Student: The target is a DUF6455 family protein from Celeribacter sp., and the sequence may be one domain of it. Before any mutation, here are the sequences.
Target: MPMSVNPTFRGHSMLLSEMAETLGVDLAGAVRRGDIAPLDLVNRVYRCQSCSSPDICSKFIAAHKQTGARLAPCYCRNKEALEQMARVEATPSTRARSDKR
Starting antibody, the first parent sequence: VH: DVQLQESGPSLVKPSQTLSLTCSVTGDSVTNGLWSWIRKFPGNRLEYMGYVLQEGFIHYNPSLKSRISITRDTSKNQYYLDLNSVTTEDTATYYCANLHRGYWGQGTLVTVSA VL: DIVLTQSPATLSVTPGNSVSLSCRASQSVSDDLHWYQQKSHESPRLLIKYASTRASGIPSRFRGRGRGTRFRLSINSVETEDFGMYFCQQDRTTPLTFGGGTKLEIK

Modelled complex:
């Protein structure tokens, strides 16, 4: 998908995806699988747009590009949501247990 | 500056379709979440539906069989159609981007024989 | 549907005094709870987003707090321009819902 000409929304959508990747979250895959509701995703982007720390967010992502990170930075307005998604992806049997087969 | 403006009829007869247009300037209707909200007499606000940047649409289940929301990105507009109206649909109708705090000025639509 | 219950329905206050408005959700909305002001014959104005973040241009006398099911909007030293309706709104879960409102009026 080409970059948006509106940098405010799409720019933060990209930043959110990069932070997710740094935490081991496949956000694009979660969207395709329907694991995240469309409204919830849009809210995550709007929360990112209200963040006062986009520059240090970008630096955090760059610093952890090769190693990844276990936790989002404390200033991230999506910290809890992203860390919860990371826990779910790190625990493959969690989905099967939730289904109660 | 971002501006939203509703346009359409102010009087609609029962059983007809209410059709409204939201014209947006200063931002693209492809960016984020664009909604229709109505305010009934007595100050009750009701969410009607929205369209998201990827074209996802959601309707309030209370209106699902009667409501349609569409957009025209080349005109930077989005639309509300509400079918089979009754006097209970009399309200002030707003288009809005709730997350950014952008609202149109509202248009009163009266449903009356 | 998530029901948002606002209280009180009407709050009378002398300008210069402070007030607190309540919004309770029927189930957790985390902090996906927003506050609007609407004056007579005007469109709603976004005051607080995500429970506690003031929207652009909103005076510091407006403060929001809360998480989960219990939220408050405080207005320190109410000014004459603050009178009107106040609504909470959630977008955690579809359909989006609004509270019934609190009318802030001059005492």
What does the site on the target look like?

Tutor: It is mostly helical. F9 and R10 lie on one helix, P38 through S50 supply most of the surface, and E80 and A81 sit on another helix, with R77 and N78 in a loop. So there is a greasy part (F9, P38, L39, V42), a central tyrosine, Y46, beside N43, and a positive part built from R44, R47 and R77. In the starting model, VH mostly covers the greasy part and Y46, while VL faces N43 and the arginines. Residues are numbered sequentially along each chain, not by an antibody scheme. Every structure and every effect on binding we discuss is a model's estimate, presumably reasonable, but never measured.

Student: First, VH F56Y together with VL D91E. F56, in CDR-H2, has no lasting contact with the target, while D91, in CDR-L3, makes a hydrogen bond to the target's N43 through its backbone. Would this mutant be preferred over the parent sequence?

Tutor: No, the parent sequence is predicted to bind better, so it stays. The model gives no dependable placement for either new side chain, so the contacts can't say why. Glutamate keeps the charge of D91 but is longer, which may disturb a tight spot.

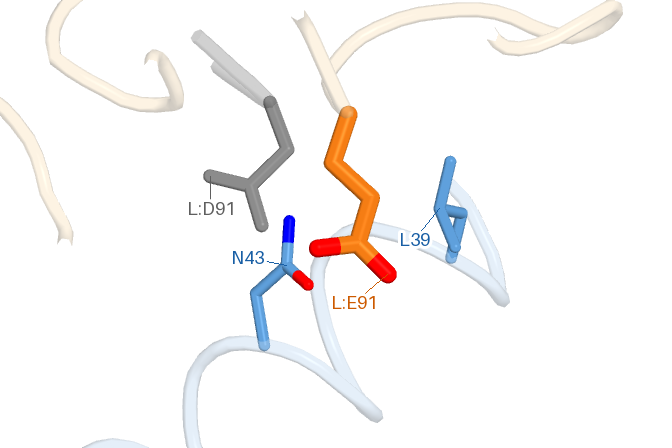
VL D91E beside the target's L39 and N43, with the old side chain in gray, the new one in orange and the target's residues in blue. The close-ups each come from a single predicted structure, whose polar contacts are dashed; the text follows the consensus of the predictions, so the two can differ.

Student: Next, VH F56L with VH H99N. H99, in CDR-H3, hydrogen-bonds to the target's N43 and rests against Y46. F56 still has no lasting contact. Does this mutant outperform the parent sequence?

Tutor: No, it is expected to underperform, and the parent sequence is unchanged. Again the new side chains can't be placed with confidence. Asparagine is polar but lacks histidine's ring, so weaker cover over Y46 is a plausible cause, though the two mutations can't be separated.

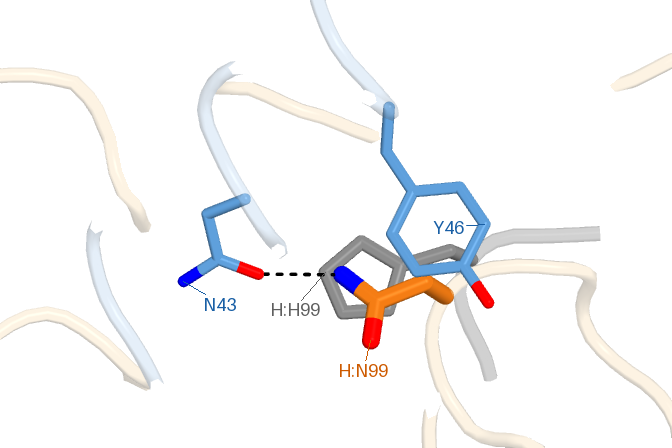
VH H99N beside the target's N43 and Y46.

Student: Now VH N97Y alone. N97 sits in CDR-H3 and hydrogen-bonds to the target's Y46. What is the consequence for target engagement?

Tutor: Probably weaker engagement, by the model's estimate, so N97 stays. The position of Y97 is too uncertain to read contacts from. A likely reason is size: tyrosine is much bulkier than the asparagine it replaces.

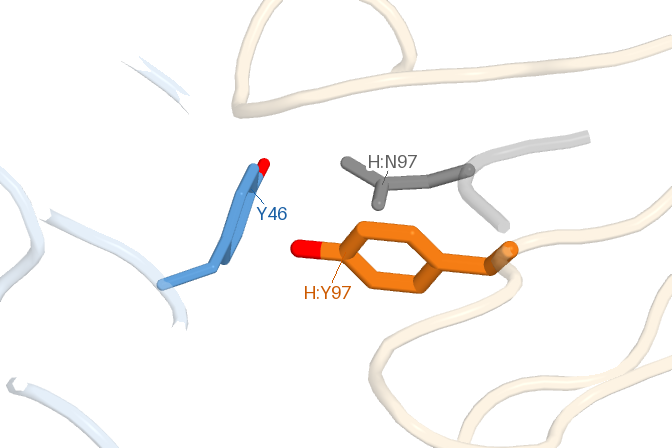
VH N97Y beside the target's Y46.

Student: Back to CDR-L3, with VL D91N alone. D91 offers its backbone to the target's N43. Would this mutant be preferred over the parent sequence?

Tutor: Yes, and by a wide margin in the predictions, so D91N is carried forward into a new parent sequence. Yet N91 makes the same backbone hydrogen bond to N43, and VL Y50 even loses its own hydrogen bond to that residue. The mutation swaps a charged group for a neutral one of nearly the same size, but the contacts don't explain so large a gain.

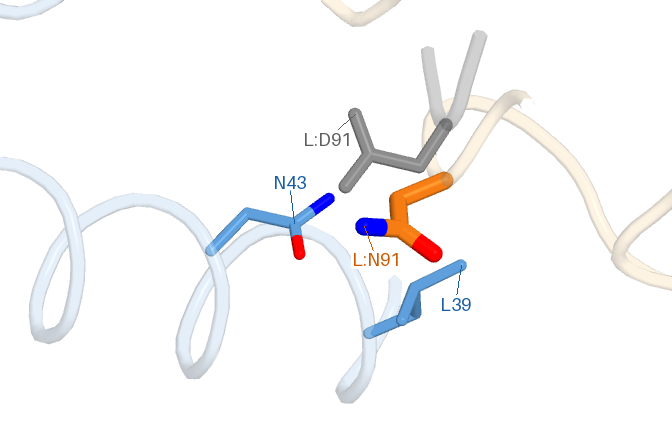
VL D91N beside the target's L39 and N43.

Student: With N91 in place, consider VL D32Y plus VL P95N. D32, in CDR-L1, now only grazes the target's N43, and P95, in CDR-L3, has no lasting contact. Does the mutant outperform the parent sequence?

Tutor: No, it is predicted to underperform, and neither mutation is kept. Y32 does gain contacts, lying against N43 and hydrogen-bonding to R44, and VL Y50 and K49 pick up others. N95 still touches nothing lasting. Meanwhile VH Y50 leaves L39, VH F56 leaves P38 and VH H99 loses its hydrogen bond to N43. The VL gains probably come at the expense of VH.

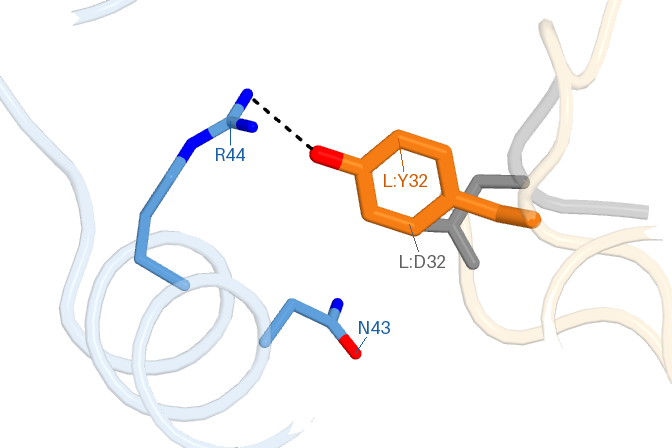
VL D32Y beside the target's N43 and R44.

Student: What about VL Y50W with VL T94V? Y50, in CDR-L2, lies against the target's R47, and T94, in CDR-L3, just brushes L39. Predict the consequence for target engagement.

Tutor: Probably stronger engagement, and both mutations join the parent sequence. W50 spreads over N43, Y46 and R47, whereas V94 brushes L39 much as T94 did. The larger aromatic surface of tryptophan is the likelier source of the predicted gain, but the mutations were never tried apart.

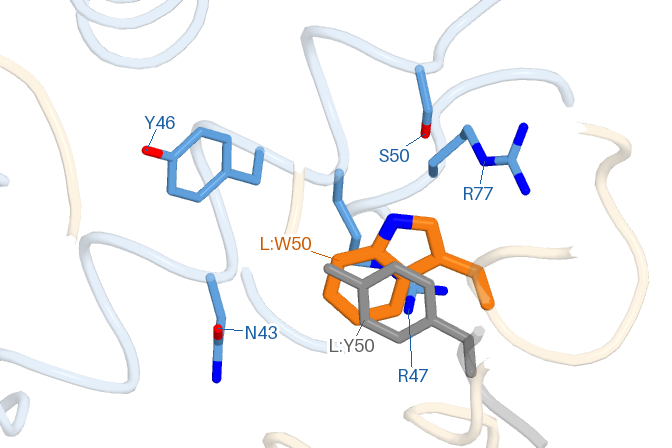
VL Y50W beside the target's N43, Y46, R47, S50 and R77.

Student: Then VH R100K. R100, in CDR-H3, rests against the target's Y46. Would the lysine mutant be preferred?

Tutor: Neither is predicted to bind better, so the parent sequence keeps R100. K100 lies against Y46 as well. Both side chains are long and positively charged, which probably makes them interchangeable here.

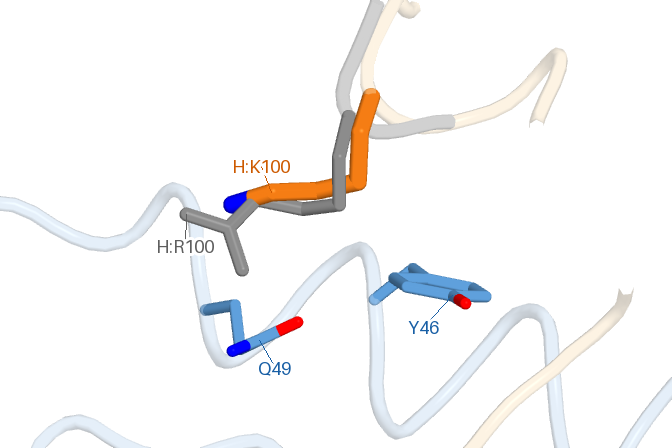
VH R100K beside the target's Y46 and Q49.

Student: Two VH mutations next, L33H and N97T. L33, in CDR-H1, makes a backbone hydrogen bond to the target's Y46, and N97 hydrogen-bonds to the same tyrosine. Does this mutant outperform the parent sequence?

Tutor: No, it is expected to underperform badly, and the parent sequence stands. H33 keeps the backbone hydrogen bond, but T97 has no lasting contact. New touches by VH L52 on L39 and VH H99 on N43 don't make up for it. Losing the hydrogen bond from position 97 is the probable cost, though L33H may contribute.

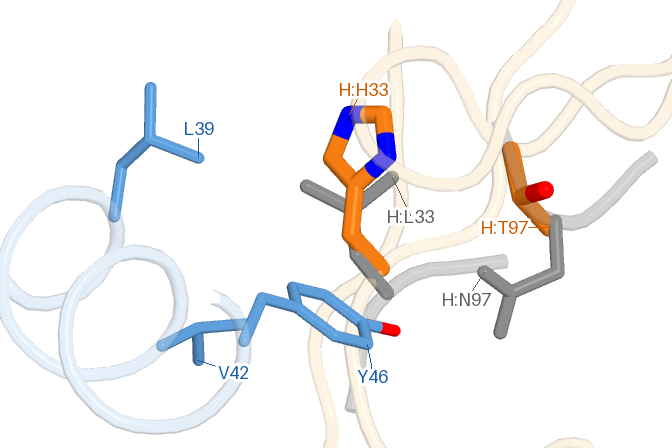
VH L33H and N97T beside the target's L39, V42 and Y46.

Student: Now VH L33Q with VH F56K. L33 still has its backbone bond to the target's Y46, and F56 now lies against P38. What happens to target engagement?

Tutor: Probably weaker engagement, so both original residues remain. Q33 keeps the backbone hydrogen bond and K56 still lies along P38, but VL D32 loses a hydrogen bond to N43. Putting polar or charged groups where greasy ones sat, near the greasy part of the target, may be what hurts. Which mutation matters more is unknown.

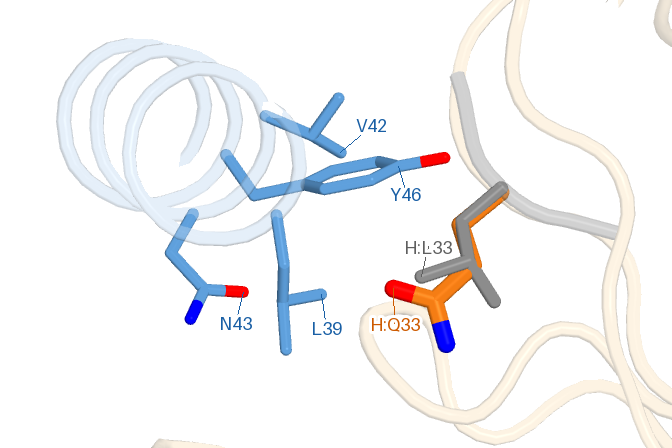
VH L33Q beside the target's L39, V42, N43 and Y46.

Student: Next is VH G32Y with VL W50D. G32, in CDR-H1, grazes the target's F9, V42 and Y46, while W50 covers N43, Y46 and R47. Would this mutant be preferred over the parent sequence?

Tutor: No, the parent sequence is predicted to bind better and is kept. The new residues look busy: Y32 reaches V42, Y46 and Q49, with a hydrogen bond to Q49, and D50 forms salt bridges with R47 and R77. But the whole antibody settles differently on the target. VH N31 leaves F9, and VH L33 and N97 lose their hydrogen bonds to Y46. Those losses probably outweigh the gains.

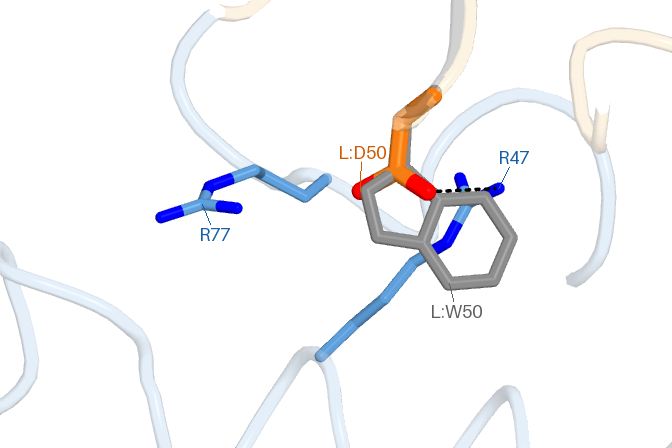
VL W50D beside the target's R47 and R77, with the old binder laid onto the new pose.

Student: Try another side chain at the same glycine: VH G32I, with VL T53Q. T53, in CDR-L2, hydrogen-bonds to the target's R77. Does the mutant outperform the parent sequence?

Tutor: No, it is modelled as the weaker binder, and nothing is carried forward. Q53 keeps the hydrogen bond to R77, and I32 rests on Y46. The antibody again moves, however, and VH N31, Y50 and L52 come away from F9, L39 and P38. VH L33, H99 and R100 find new contacts on V42, N43 and Q49. Bulk at position 32 may be what displaces VH.

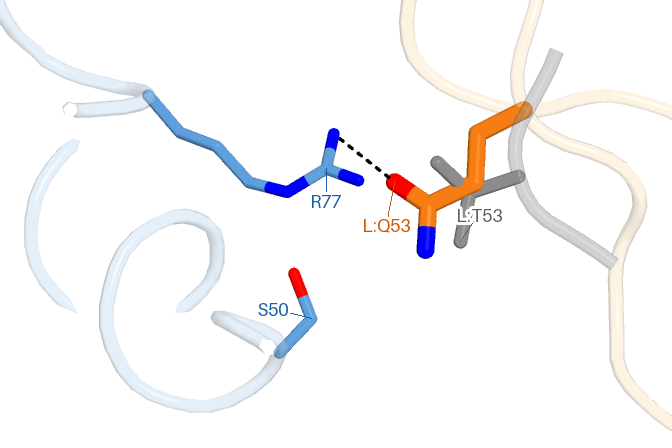
VL T53Q beside the target's S50 and R77.

Student: Let me isolate CDR-H3 again with VH N97I. N97 is hydrogen-bonded to the target's Y46. Predict the consequence.

Tutor: Probably much weaker engagement, so N97 stays. I97 just skims Y46. VH L33 gains V42 and VL N91 gains a hydrogen bond to N43, while VL D32 loses one to the same residue. Isoleucine's side chain cannot hydrogen-bond, which is the simplest explanation for the large predicted loss.

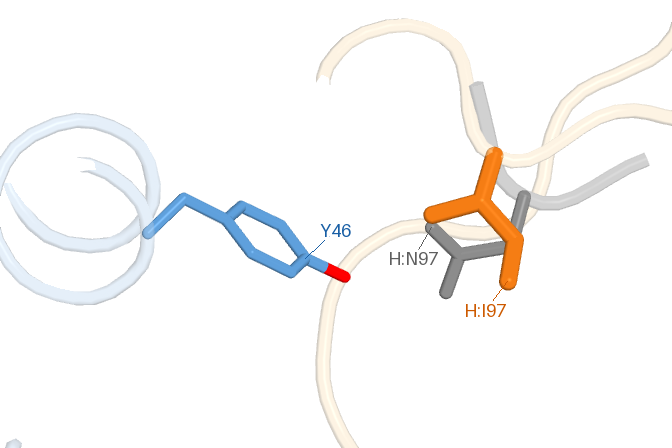
VH N97I beside the target's Y46.

Student: And VH R100F? R100 lies against the target's Y46, so an aromatic ring might do the same job. Would it be preferred?

Tutor: No, the parent sequence is predicted to bind far better, and R100 is retained. F100 actually touches both Y46 and Q49, and VL D32 gains salt bridges with R44 and R47, so the contacts alone don't explain the drop. Phenylalanine lacks the positive charge that lysine preserved, which may be the difference.

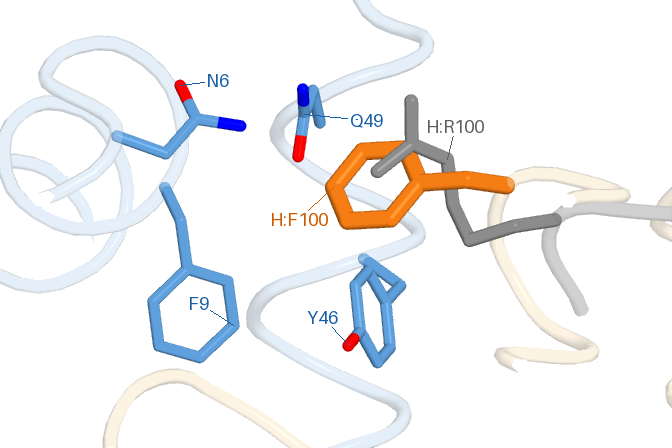
VH R100F beside the target's N6, F9, Y46 and Q49.

Student: Next, VH G32L with VL N91G. G32 still grazes the target's F9, V42 and Y46, and N91 makes its backbone hydrogen bond to N43. Does this mutant outperform the parent sequence?

Tutor: No, it is expected to fall far short, and the parent sequence is unchanged. L32 rests on V42 and Y46, and G91 keeps the backbone bond to N43. But VH N31 and Q53 both leave F9, and VH L33 loses its backbone bond to Y46. Bulk at position 32 is a plausible cause, although the loss of the N91 side chain could matter too.

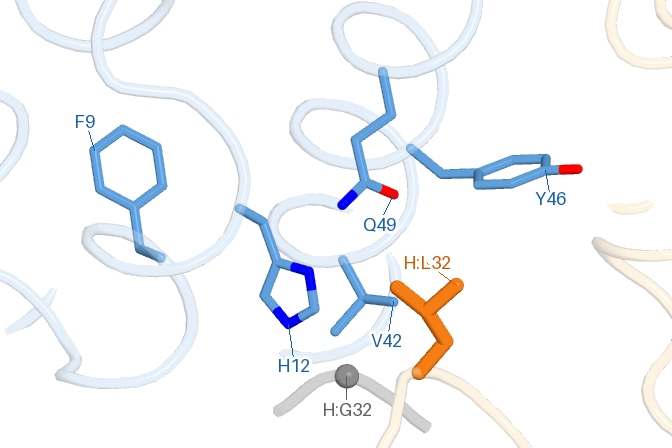
VH G32L beside the target's F9, H12, V42, Y46 and Q49.

Student: Now VH F56P alone, where F56 rests against the target's P38. What does that do to target engagement?

Tutor: Probably weakens it, so F56 stays. P56 still meets P38, but VH Y50 leaves L39 and VH Q53 leaves F9. VL D32 trades its hydrogen bond to N43 for a salt bridge with R44, and VH L33 gains V42. Proline is smaller and has no aromatic ring, so it probably covers this greasy edge less well.

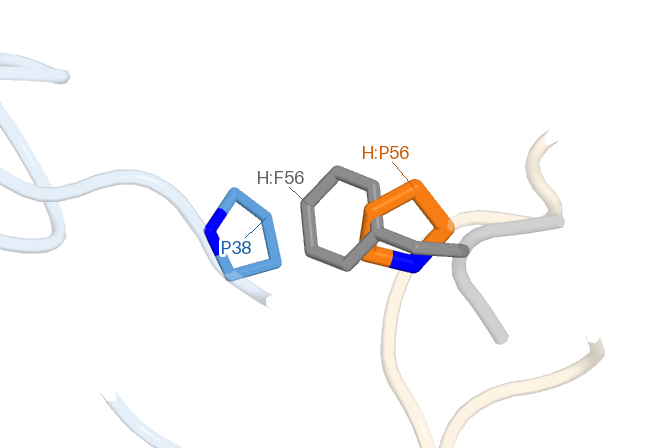
VH F56P beside the target's P38.

Student: Two tyrosines at once: VH N31Y and VL D31Y, in CDR-H1 and CDR-L1. VH N31 rests on the target's F9, and VL D31 has a salt bridge with R47. Would this mutant be preferred?

Tutor: Yes, it is predicted to bind better, and both tyrosines enter the parent sequence. VH Y31 covers F9 and R10 and hydrogen-bonds to R10. VL Y31 gives up the salt bridge but lies against R47 and hydrogen-bonds to R44 and R47. Tyrosine can offer both a ring and a polar group, which probably suits these neighbours. The gain can't be divided between the two.

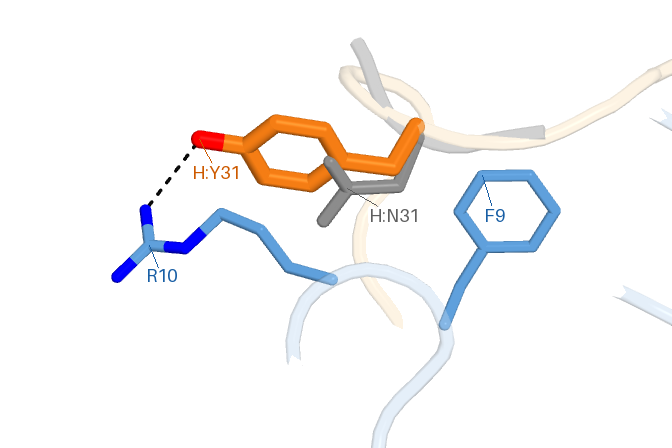
VH N31Y beside the target's F9 and R10.

Student: With those tyrosines in place, take VH G32E with VL Y31R. G32 grazes the target's F9 and Y46, and VL Y31 has the contacts you just described. Does the mutant outperform the parent sequence?

Tutor: No, it is predicted to underperform, so neither is kept. E32 hydrogen-bonds to Y46 and lies against it, but R31 ends up near R47, positive facing positive. That repulsion is a likely part of the cost. The antibody also shifts, with VH L52 leaving P38 and V42 and VH Q53 leaving F9, despite new contacts from VH R100 to Q49 and VL R92 to D40.

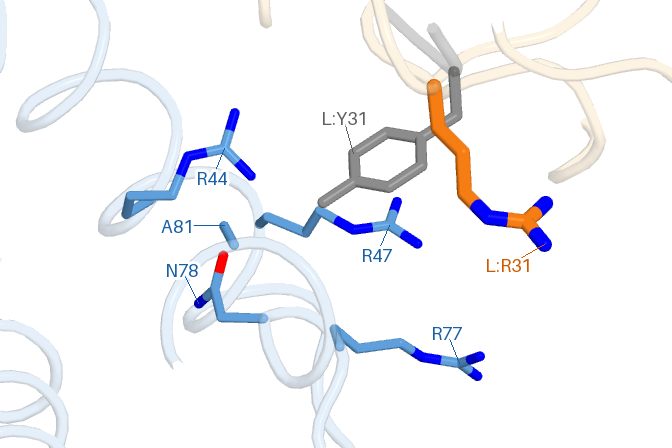
VL Y31R beside the target's R44, R47, R77, N78 and A81.

Student: Then VH N97W with VL Y31D, which restores the original aspartate. N97 hydrogen-bonds to the target's Y46, and Y31 still engages R44 and R47. Predict the consequence.

Tutor: Probably much weaker engagement, and the parent sequence stands. W97 keeps a hydrogen bond to Y46 and also lies against it, and D31 regains the salt bridge with R47. What disappears is the backbone bond from VH L33 to Y46. Tryptophan's bulk may crowd this spot, but the paired mutation leaves that uncertain.

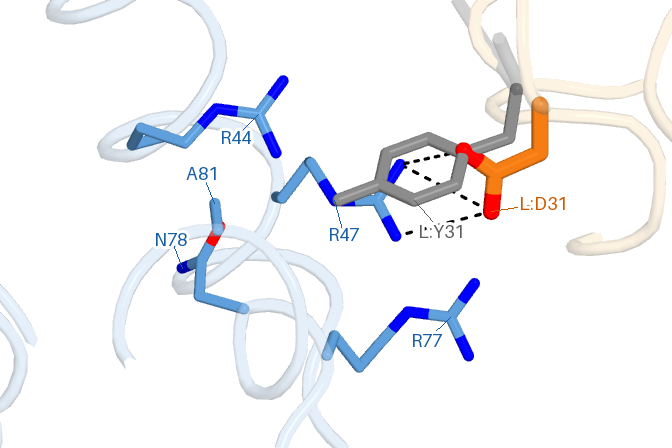
VL Y31D beside the target's R44, R47, R77, N78 and A81.

Student: So where does the parent sequence end up?

Tutor: It carries VH N31Y and VL D31Y, Y50W, D91N and T94V, and is predicted to bind far better than the starting antibody.
Final antibody: VH: DVQLQESGPSLVKPSQTLSLTCSVTGDSVTYGLWSWIRKFPGNRLEYMGYVLQEGFIHYNPSLKSRISITRDTSKNQYYLDLNSVTTEDTATYYCANLHRGYWGQGTLVTVSA VL: DIVLTQSPATLSVTPGNSVSLSCRASQSVSYDLHWYQQKSHESPRLLIKWASTRASGIPSRFRGRGRGTRFRLSINSVETEDFGMYFCQQNRTVPLTFGGGTKLEIK

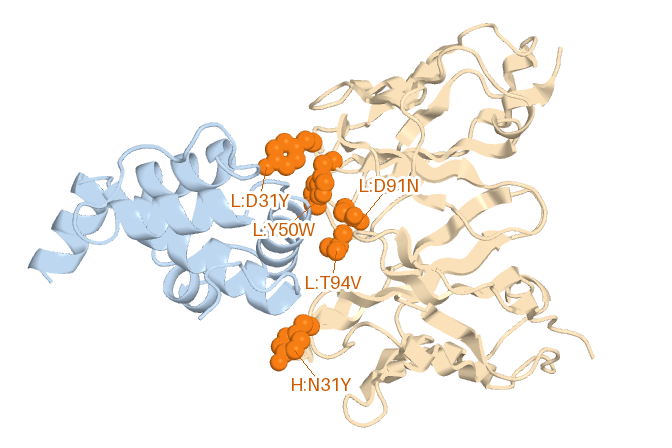
The whole final complex, with the target in pale blue, the binder in pale orange and the side chains that differ from the start as orange spheres.

Student: What does this target want from a binder, then?

Tutor: On the VH side, the predictions favor greasy cover over F9, P38 and V42, and a compact, polar grip on Y46. Keep N97: tyrosine and isoleucine each look worse alone, and threonine and tryptophan look worse in pairs. A hydrogen bond to Y46 is not enough by itself, since W97 keeps one. Keep G32 small, because all four larger residues tried there came with lost VH contacts, though always alongside another mutation. F56 is favored over every replacement tried, with proline the only one tested alone. L33 and H99 also look worth keeping, on paired evidence. Position 100 favors a long positive side chain, arginine or lysine, over phenylalanine.

On the VL side, the predictions favor asparagine at 91, the clearest single gain. Glutamate and glycine look worse there, but only in pairs. A broad tryptophan at 50 is favored over N43, Y46 and R47, with some doubt because T94V came with it. Tyrosine at 31 suits R44 and R47, and both replacements tried later look worse, again in pairs. D32 gives the arginines a negative partner, and its one replacement, also paired, looks worse.

What should be avoided is extra bulk at VH 32 or 97, a positive charge at VL 31 facing R47, and judging a mutation by its new contacts alone. Several mutants gain contacts where they are changed, yet are predicted to bind less well because the rest of the interface gives way.